A binder for this site on a RelE/ParE family toxin from Burkholderiales, part of a type II toxin-antitoxin system, faced a mixed chemical problem. The largely helical surface placed leucine, isoleucine and tyrosine among charged and polar groups, so covering the greasy patches risked stranding a charge without a partner.

Target sequence: MSIKPMEGIWEVLLTETAEQDYIDIIRWTVQNFGEHQAKTYSLTLNLALATLEKSPNIIGAKQREELGARIYTLHVVRNGKKGRHIIVFCASERNTIEVLRLLHDSMDFESHL

Starting nanobody (VHH) sequence: QVQLQESGGGLEQPGGSLRLSCATSGVIISIIIIGWYRQAPGKQRELVATFPSANVKDYADFVEGRFTISRDNAKNTVYLQMNGLRPEDTAVYYCHALRLADDSDDILEYWGQGTQVTVSS

In silico complex, binder last:
């Protein structure tokens, strides 16, 4: 439970909605692609979330002012391969990243925020 | 290089409690999938509880709110608090971890040695 913020280290927290998004993605992936793919994708999501601990300004994160002040999106990518999901998050003054949603790249973000 | 060491098992009465610990080394527990499986005599290993990610917990249906998975990142340790123990919870409990290989999408899998939990009938 104890987190020790360091310069350039951000705490990443998922909202309850984002936690449910994560679970739903993994359950859907198991159902459609099997447990191995679900584990691979879960680990890929974990790595993407961990990149936010270093900085919300990483390459690939986009500010989305049309969705709200301080709203950013980051498309999940590993080894040059895009995943199907986008991390929607905001950053606060206390070096905290709040992950609001994990949305499929085919979704209309405004209707789901 | 990755090591998982369980502890905290033992003998308990129905309704009792135990806290299992999984000390980890060689891995960053916030980026892996880590959790607990159990195996009763004559049965296959089954998932008990897991952290699919740092902030997400998942439990098998049979847990029915009796067990809580938690972790201490500073100690690189994952816990399973087991309350309301029943004779059917008797099993060897294993710490289990998955991570991605550094240069591929290969999944590397690790198991601990197991800790025995016995609930008298």
């Amino acid at each position: 439970m104890s987190i020790k913020p360091m310069e350039g280290i951000w705490e990443v927290l998922l909202t309850e909605t984002a936690e449910q998004d994560y679970i739903d993605i993994i359950r859907w992936t198991v159902q459609n692609f099997g447990e191995h793919q679900a584990k691979t994708y879960s680990l890929t999501l974990n790595l993407a979330l961990a990149t936010l601990e270093k900085s919300p300004n990483i390459i690939g994160a986009k500010q989305r002012e049309e969705l709200g002040a301080r709203i950013y999106t980051l498309h999940v990518v590993r080894n040059g391969k895009k995943g199907r999901h986008i991390i929607v998050f905001c950053a606060s003054e206390r070096n905290t990243i709040e992950v609001l949603r994990l949305l499929h790249d085919s979704m209309d973000f405004e209707s789901h925020l | 290089q990755v090591q998982l060491q369980e502890s905290g098992g033992g003998l308990e009465q129905p309704g009792g409690s135990l806290r299992l610990s999984c000390a980890t080394s060689g891995v960053i527990i916030s980026i892996i999938i880590i959790g607990w499986y159990r195996q009763a005599p004559g049965k296959q290993r089954e998932l008990v509880a897991t952290f699919p990610s740092a902030n997400v917990k998942d439990y098998a249906d049979f847990v029915e709110g009796r067990f809580t998975i938690s972790r201490d990142n500073a100690k690189n340790t994952v816990y399973l608090q087991m309350n309301g123990l029943r004779p059917e919870d008797t099993a060897v409990y294993y710490c289990h971890a998955l991570r991605l290989a550094d240069d591929s999408d290969d999944i590397l899998e690790y198991w601990g040695q197991g800790t025995q939990v016995t609930v008298s009938s």

Nothing described here was made or assayed; all structures and binding effects were computed. Numbering runs sequentially along each chain rather than by an antibody scheme. Every substitution was in the binder, and each design was built on and compared with the baseline, the best design up to that point.

## Design 1: Leu100Trp

The binder's Leu100, in CDR3, rested against target Thr40, Leu43 and Arg78. Once Leu100Trp was included, predicted binding dropped sharply. The variant could not be placed reliably on the target, perhaps because the indole was too bulky for this spot.

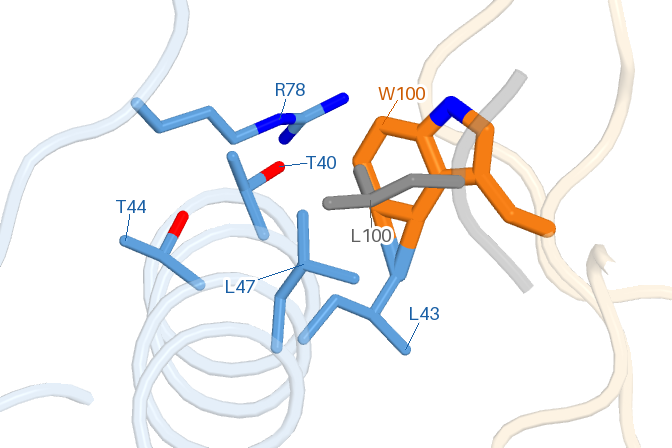
Leu100Trp near target Thr40, Leu43 and Arg78, with the old side chain gray, the new one orange and target residues blue. Throughout, dashed lines are the polar contacts of just the one model drawn; the text counts only contacts that most of the models share.

## Design 2: Ala101Tyr

Ala101 in CDR3 hydrogen-bonded through its backbone to target Arg78. The Ala101Tyr variant probably bound far worse, according to the prediction. No dependable binding geometry emerged, leaving the cause unclear; a large ring may have disturbed the loop.

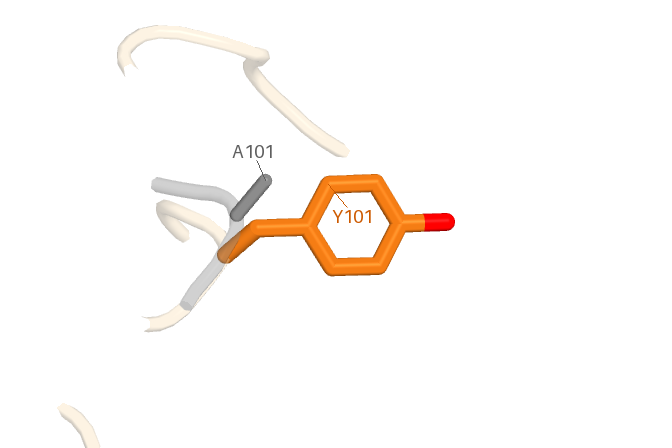
Ala101Tyr, with no target residue near enough to be drawn.

## Design 3: Ser104Tyr

Ser104, also in CDR3, made another backbone hydrogen bond to target Arg78. With Ser104Tyr, affinity was expected to fall steeply. Its placement was again uncertain. A backbone bond depends on loop shape, which a small residue may have preserved better.

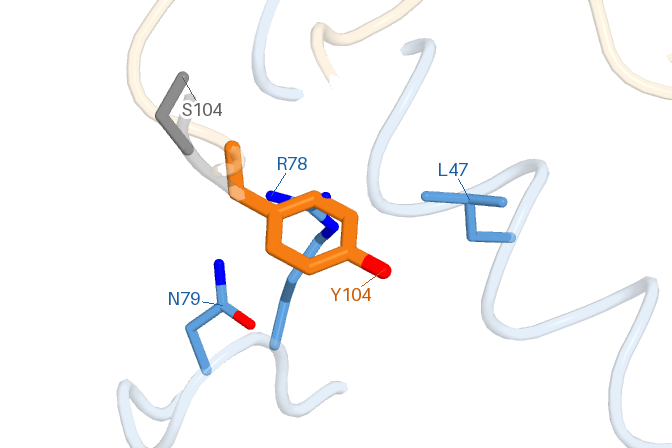
Ser104Tyr, laid onto the earlier design's pose, near target Leu47, Arg78 and Asn79.

## Design 4: Val56Arg + Ile107Gln

Val56 in CDR2 lay against target Glu19, Tyr22 and Ile23, and Ile107 in CDR3 against target His36, Lys39 and Leu43. When the binder took on both substitutions, the modelled result was a large loss of binding. No trustworthy complex was obtained. Both exchanged hydrophobic side chains for polar ones, and either could have been responsible.

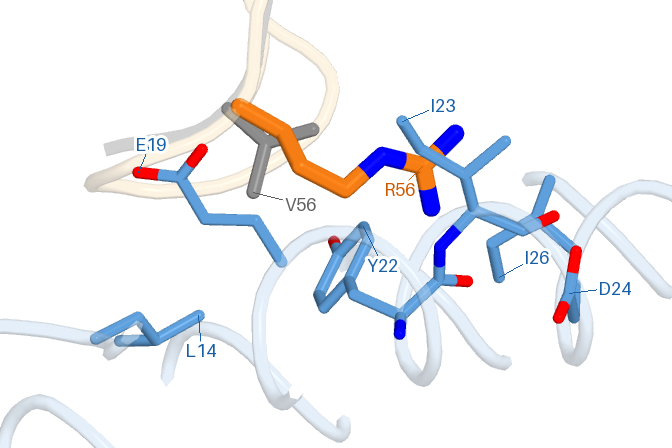
Val56Arg, laid onto the earlier design's pose, near target Glu19, Tyr22 and Ile23.

## Design 5: Ser53Gly + Asp58Leu

In CDR2, Ser53 touched target Tyr22, while Asp58 had no consistent partner. Together, the substitutions strengthened predicted binding, and this design became the baseline.

Gly53 only grazed target Tyr22 and Asn46, but Leu58 reached target Ile23. The binder's Ala54 also gained contact with target Leu14, and its Asn55 a hydrogen bond to target Glu19. Glycine may have let the loop settle closer while leucine added hydrophobic contact, but their contributions could not be separated.

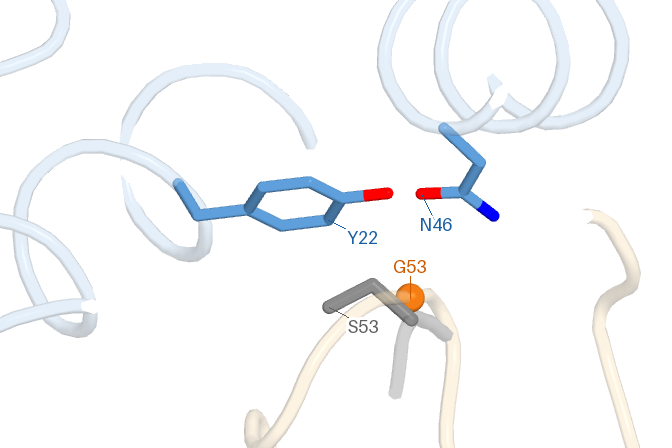
Ser53Gly beside target Tyr22 and Asn46.

## Design 6: Ile33Val + Ala54Glu

Ile33 in CDR1 contacted target Lys39 and Leu43, and Ala54 in CDR2 sat on target Leu14. Relative to the baseline, this pair made a much poorer predicted binder. It had no well-defined position on the target. Shortening one hydrophobic contact or bringing a charge to the other could each have hurt.

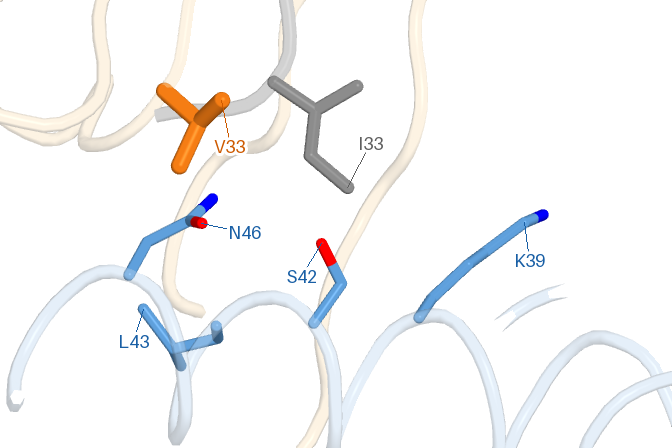
Ile33Val near target Lys39, Ser42, Leu43 and Asn46.

## Design 7: Leu58Pro + Leu100Val

Leu58 in CDR2 touched target Ile23, and Leu100 in CDR3 touched target Leu43 and Arg78. With both replaced, binding was expected to decrease greatly. The complex could not be modelled with confidence. Proline might have distorted the backbone, or valine might have lacked the necessary reach.

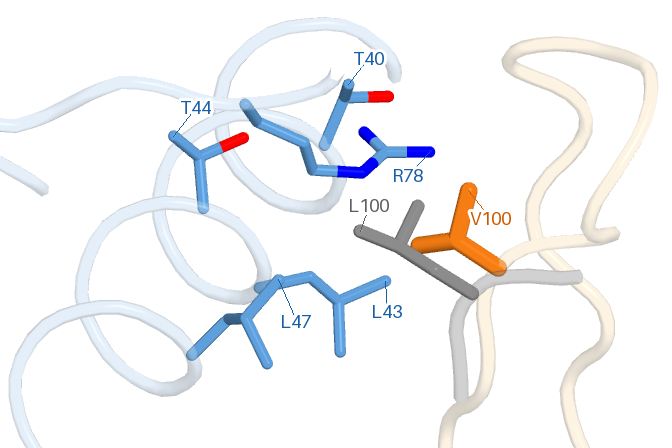
Leu100Val near target Thr40, Leu43 and Arg78.

## Design 8: Pro52Val

Pro52 in CDR2 made backbone hydrogen bonds to target Tyr22, Ser42 and Asn46, and leaned on target Tyr22 and Ile26. The Pro52Val variant probably bound worse, by computation. Val52 kept the hydrogen bonds but lost target Ile26, and the binder's Ala54 left target Leu14. Valine, branched close to the backbone, may have shifted the loop.

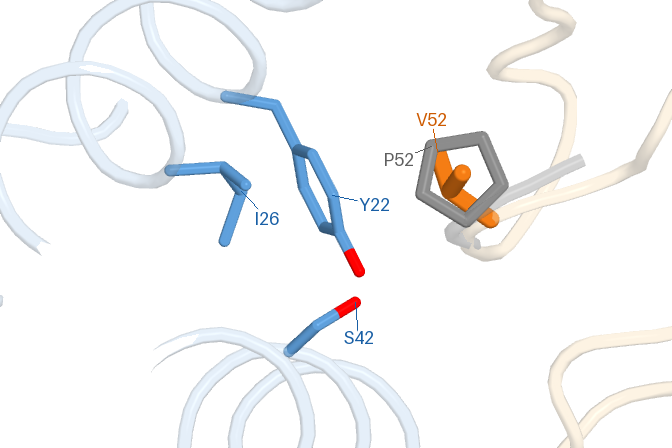
Pro52Val near target Tyr22, Ile26 and Ser42.

## Design 9: Ile33Val

Ile33, which lay against target Lys39 and Leu43, was now changed alone. With Ile33Val, predicted affinity fell a long way. Val33 retained only target Leu43, suggesting that the missing carbon mattered for packing. This substitution could have accounted for the loss in design 6, leaving the effect of Ala54Glu unknown.

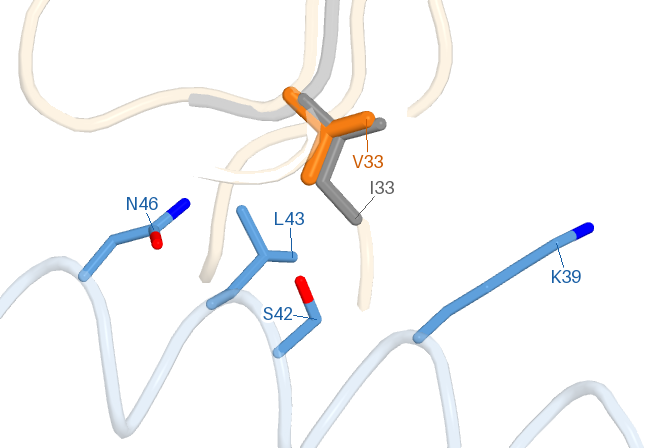
Ile33Val near target Lys39 and Leu43.

## Design 10: Leu100Gly + Asp105Glu

In CDR3, Leu100 contacted target Leu43 and Arg78, while Asp105 touched target Thr40 and formed a salt bridge with Arg78. Taking on both substitutions brought a severe loss of computed binding. Gly100 scarcely reached target Leu43, and Glu105 only brushed target Thr40 and Asn79. The salt bridge vanished although the charge was conserved, so lost packing and altered geometry may both have contributed.

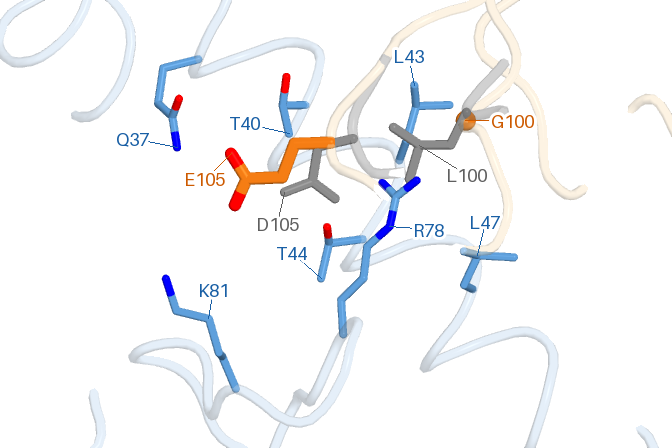
Leu100Gly + Asp105Glu near target Thr40, Leu43 and Arg78.

## Design 11: Ile31Thr

Ile31 in CDR1 rested on target Leu47. The predicted effect of Ile31Thr was to strengthen binding, and it joined Gly53 and Leu58 in the baseline. Thr31 still touched target Leu47, so the contacts did not explain the gain. Threonine keeps a branched shape, and its hydroxyl may have suited a partly exposed position.

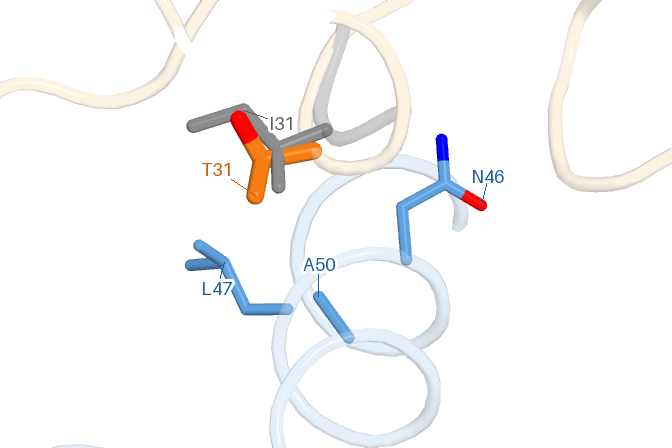
Ile31Thr near target Asn46, Leu47 and Ala50.

## Design 12: Ser30Asn

Ser30 in CDR1 hydrogen-bonded to target Glu53. Against the new baseline, Ser30Asn made a poorer predicted binder. Asn30 kept that bond, while the binder's Ile33 regained contact with target Lys39 and its Asn55 stopped packing against target Leu14. The longer side chain may have nudged the binder out of position.

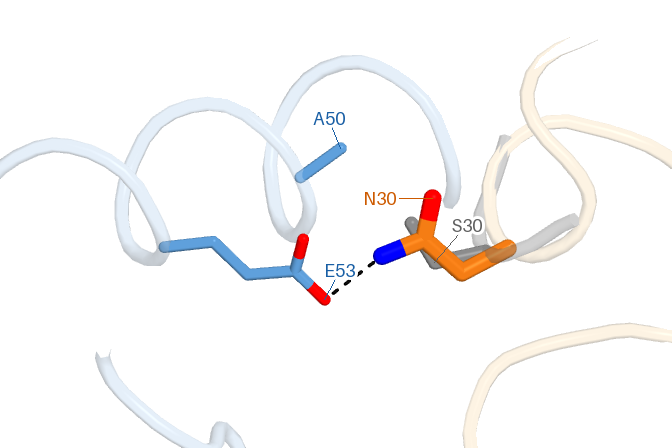
Ser30Asn beside target Ala50 and Glu53.

## Design 13: Gly53Ala + Glu109Asp

Gly53 in CDR2 skimmed target Tyr22 and Asn46, and Glu109 in CDR3 made no lasting contact. With this pair included, binding was expected to decrease.

Ala53 now pressed on target Tyr22, and Asp109 remained unengaged. Meanwhile, the binder's Pro52 lost its bond to target Ser42, Ala54 left target Leu14, and Val56 left target Tyr22. These nearby losses suggested that even a methyl group crowded the loop, though Gly53Ala was not isolated.

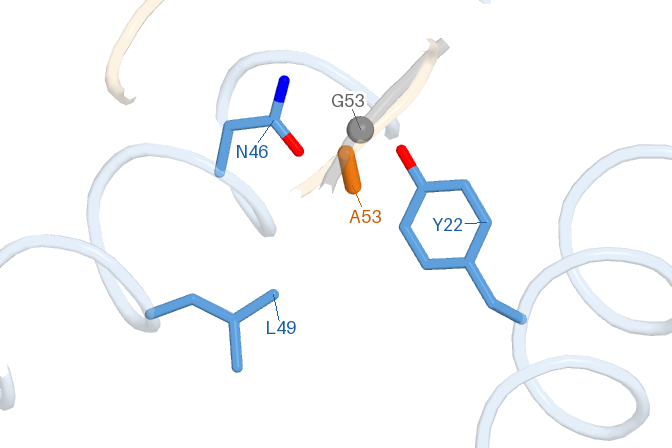
Gly53Ala near target Tyr22, Asn46 and Leu49.

## Design 14: Val56Met

Val56 in CDR2 covered target Glu19, Tyr22 and Ile23. The Val56Met variant was predicted to bind worse. Met56 traded target Ile23 for Leu14, and the binder's Pro52 no longer packed against target Tyr22. Compact valine apparently fitted better than a long, flexible chain.

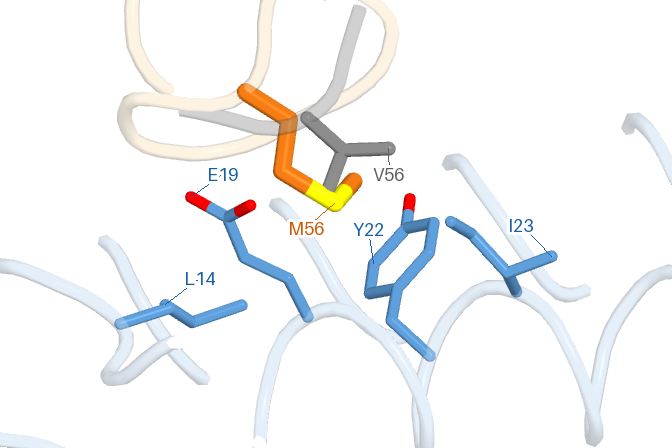
Val56Met among target Leu14, Glu19, Tyr22 and Ile23.

## Design 15: Leu108Asp

Leu108 in CDR3 had no regular contact with the target. With Leu108Asp, predicted affinity held about steady, and the baseline was retained. Asp108 made no stable contact either, which probably explained why so different a side chain was tolerated.

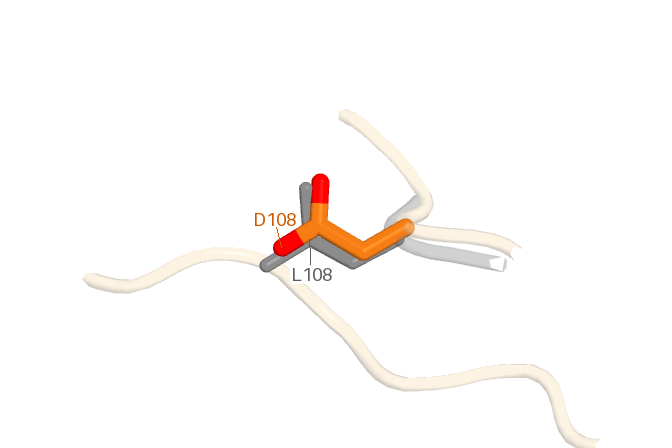
Leu108Asp, with no target residue close enough to be drawn.

## Design 16: Ile33Leu + Asp102Pro

Ile33 in CDR1 sat on target Leu43, and Asp102 in CDR3 lightly touched target Arg78 and Asn79. The result of replacing both was a predicted loss of binding.

Leu33 added target Ser42, and Pro102 grazed only target Arg78. The binder's Asn55 lost its packing with target Leu14, as did Ile107 with target Leu43. Either the altered branching or a stiffer CDR3 could have unsettled the fit.

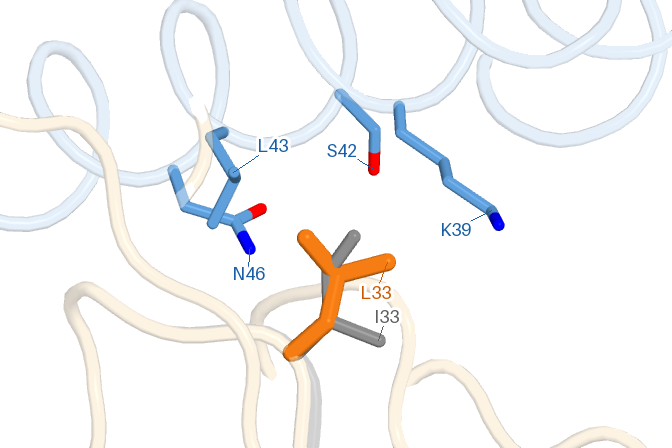
Ile33Leu near target Lys39, Ser42 and Leu43.

## Design 17: Pro52Leu + Ile107Val

Pro52 in CDR2 touched target Tyr22 and bonded through its backbone to Tyr22, Ser42 and Asn46. Ile107 in CDR3 contacted target His36, Lys39 and Leu43. The pair left predicted binding roughly unchanged and was not carried forward.

Leu52 lost the bond to target Ser42, Val107 kept only target Leu43, and Ala54 left target Leu14. The contacts did not explain why these losses cost so little, though both positions stayed hydrophobic.

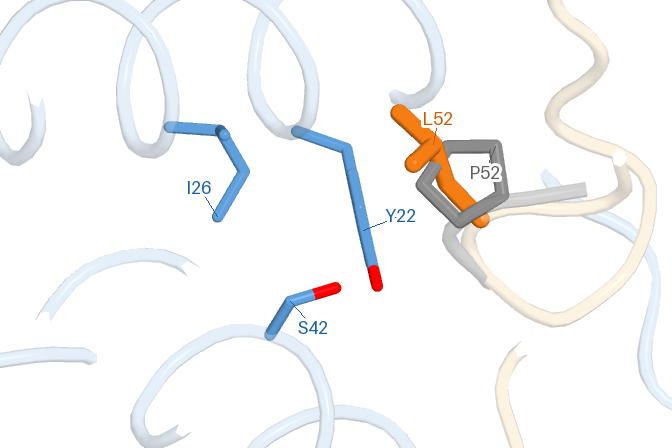
Pro52Leu near target Tyr22, Ile26 and Ser42.

## What the target wanted

The best design was design 11, carrying Ile31Thr + Ser53Gly + Asp58Leu. It had a confidently modelled interface and was predicted to bind far better than the starting nanobody.

Final sequence: QVQLQESGGGLEQPGGSLRLSCATSGVIISTIIIGWYRQAPGKQRELVATFPGANVKLYADFVEGRFTISRDNAKNTVYLQMNGLRPEDTAVYYCHALRLADDSDDILEYWGQGTQVTVSS

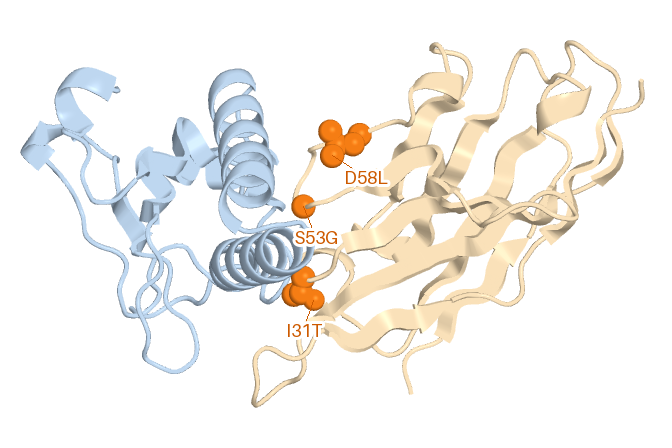
The final complex, with the target pale blue, the binder pale orange and the side chains that differ from the start as orange spheres.

In CDR1, the predictions favored serine at position 30 for target Glu53, threonine at 31 against target Leu47, and isoleucine at 33 against target Leu43.

In CDR2, they favored a close fit around target Tyr22, with Pro52 supplying backbone hydrogen bonds, glycine at 53 and compact valine at 56. The binder's Ala54 and Asn55 engaged target Leu14, and Asn55 also bonded to target Glu19. Leu58 arrived alongside Gly53, but its contact with target Ile23 did not persist in the final model.

In CDR3, they favored leucine at 100 and a hydrophobic residue at 107, both against target Leu43. Small residues at 101 and 104 offered their backbones to target Arg78, and Asp105 supplied its salt bridge.

The predictions argued against large aromatics at binder positions 100, 101 and 104, against shortening Ile33, and against lengthening Ser30 or Val56. Paired substitutions also cautioned, less conclusively, against shrinking Leu100, lengthening Asp105, restoring a side chain at 53, or putting charge on the hydrophobic contacts of CDR2.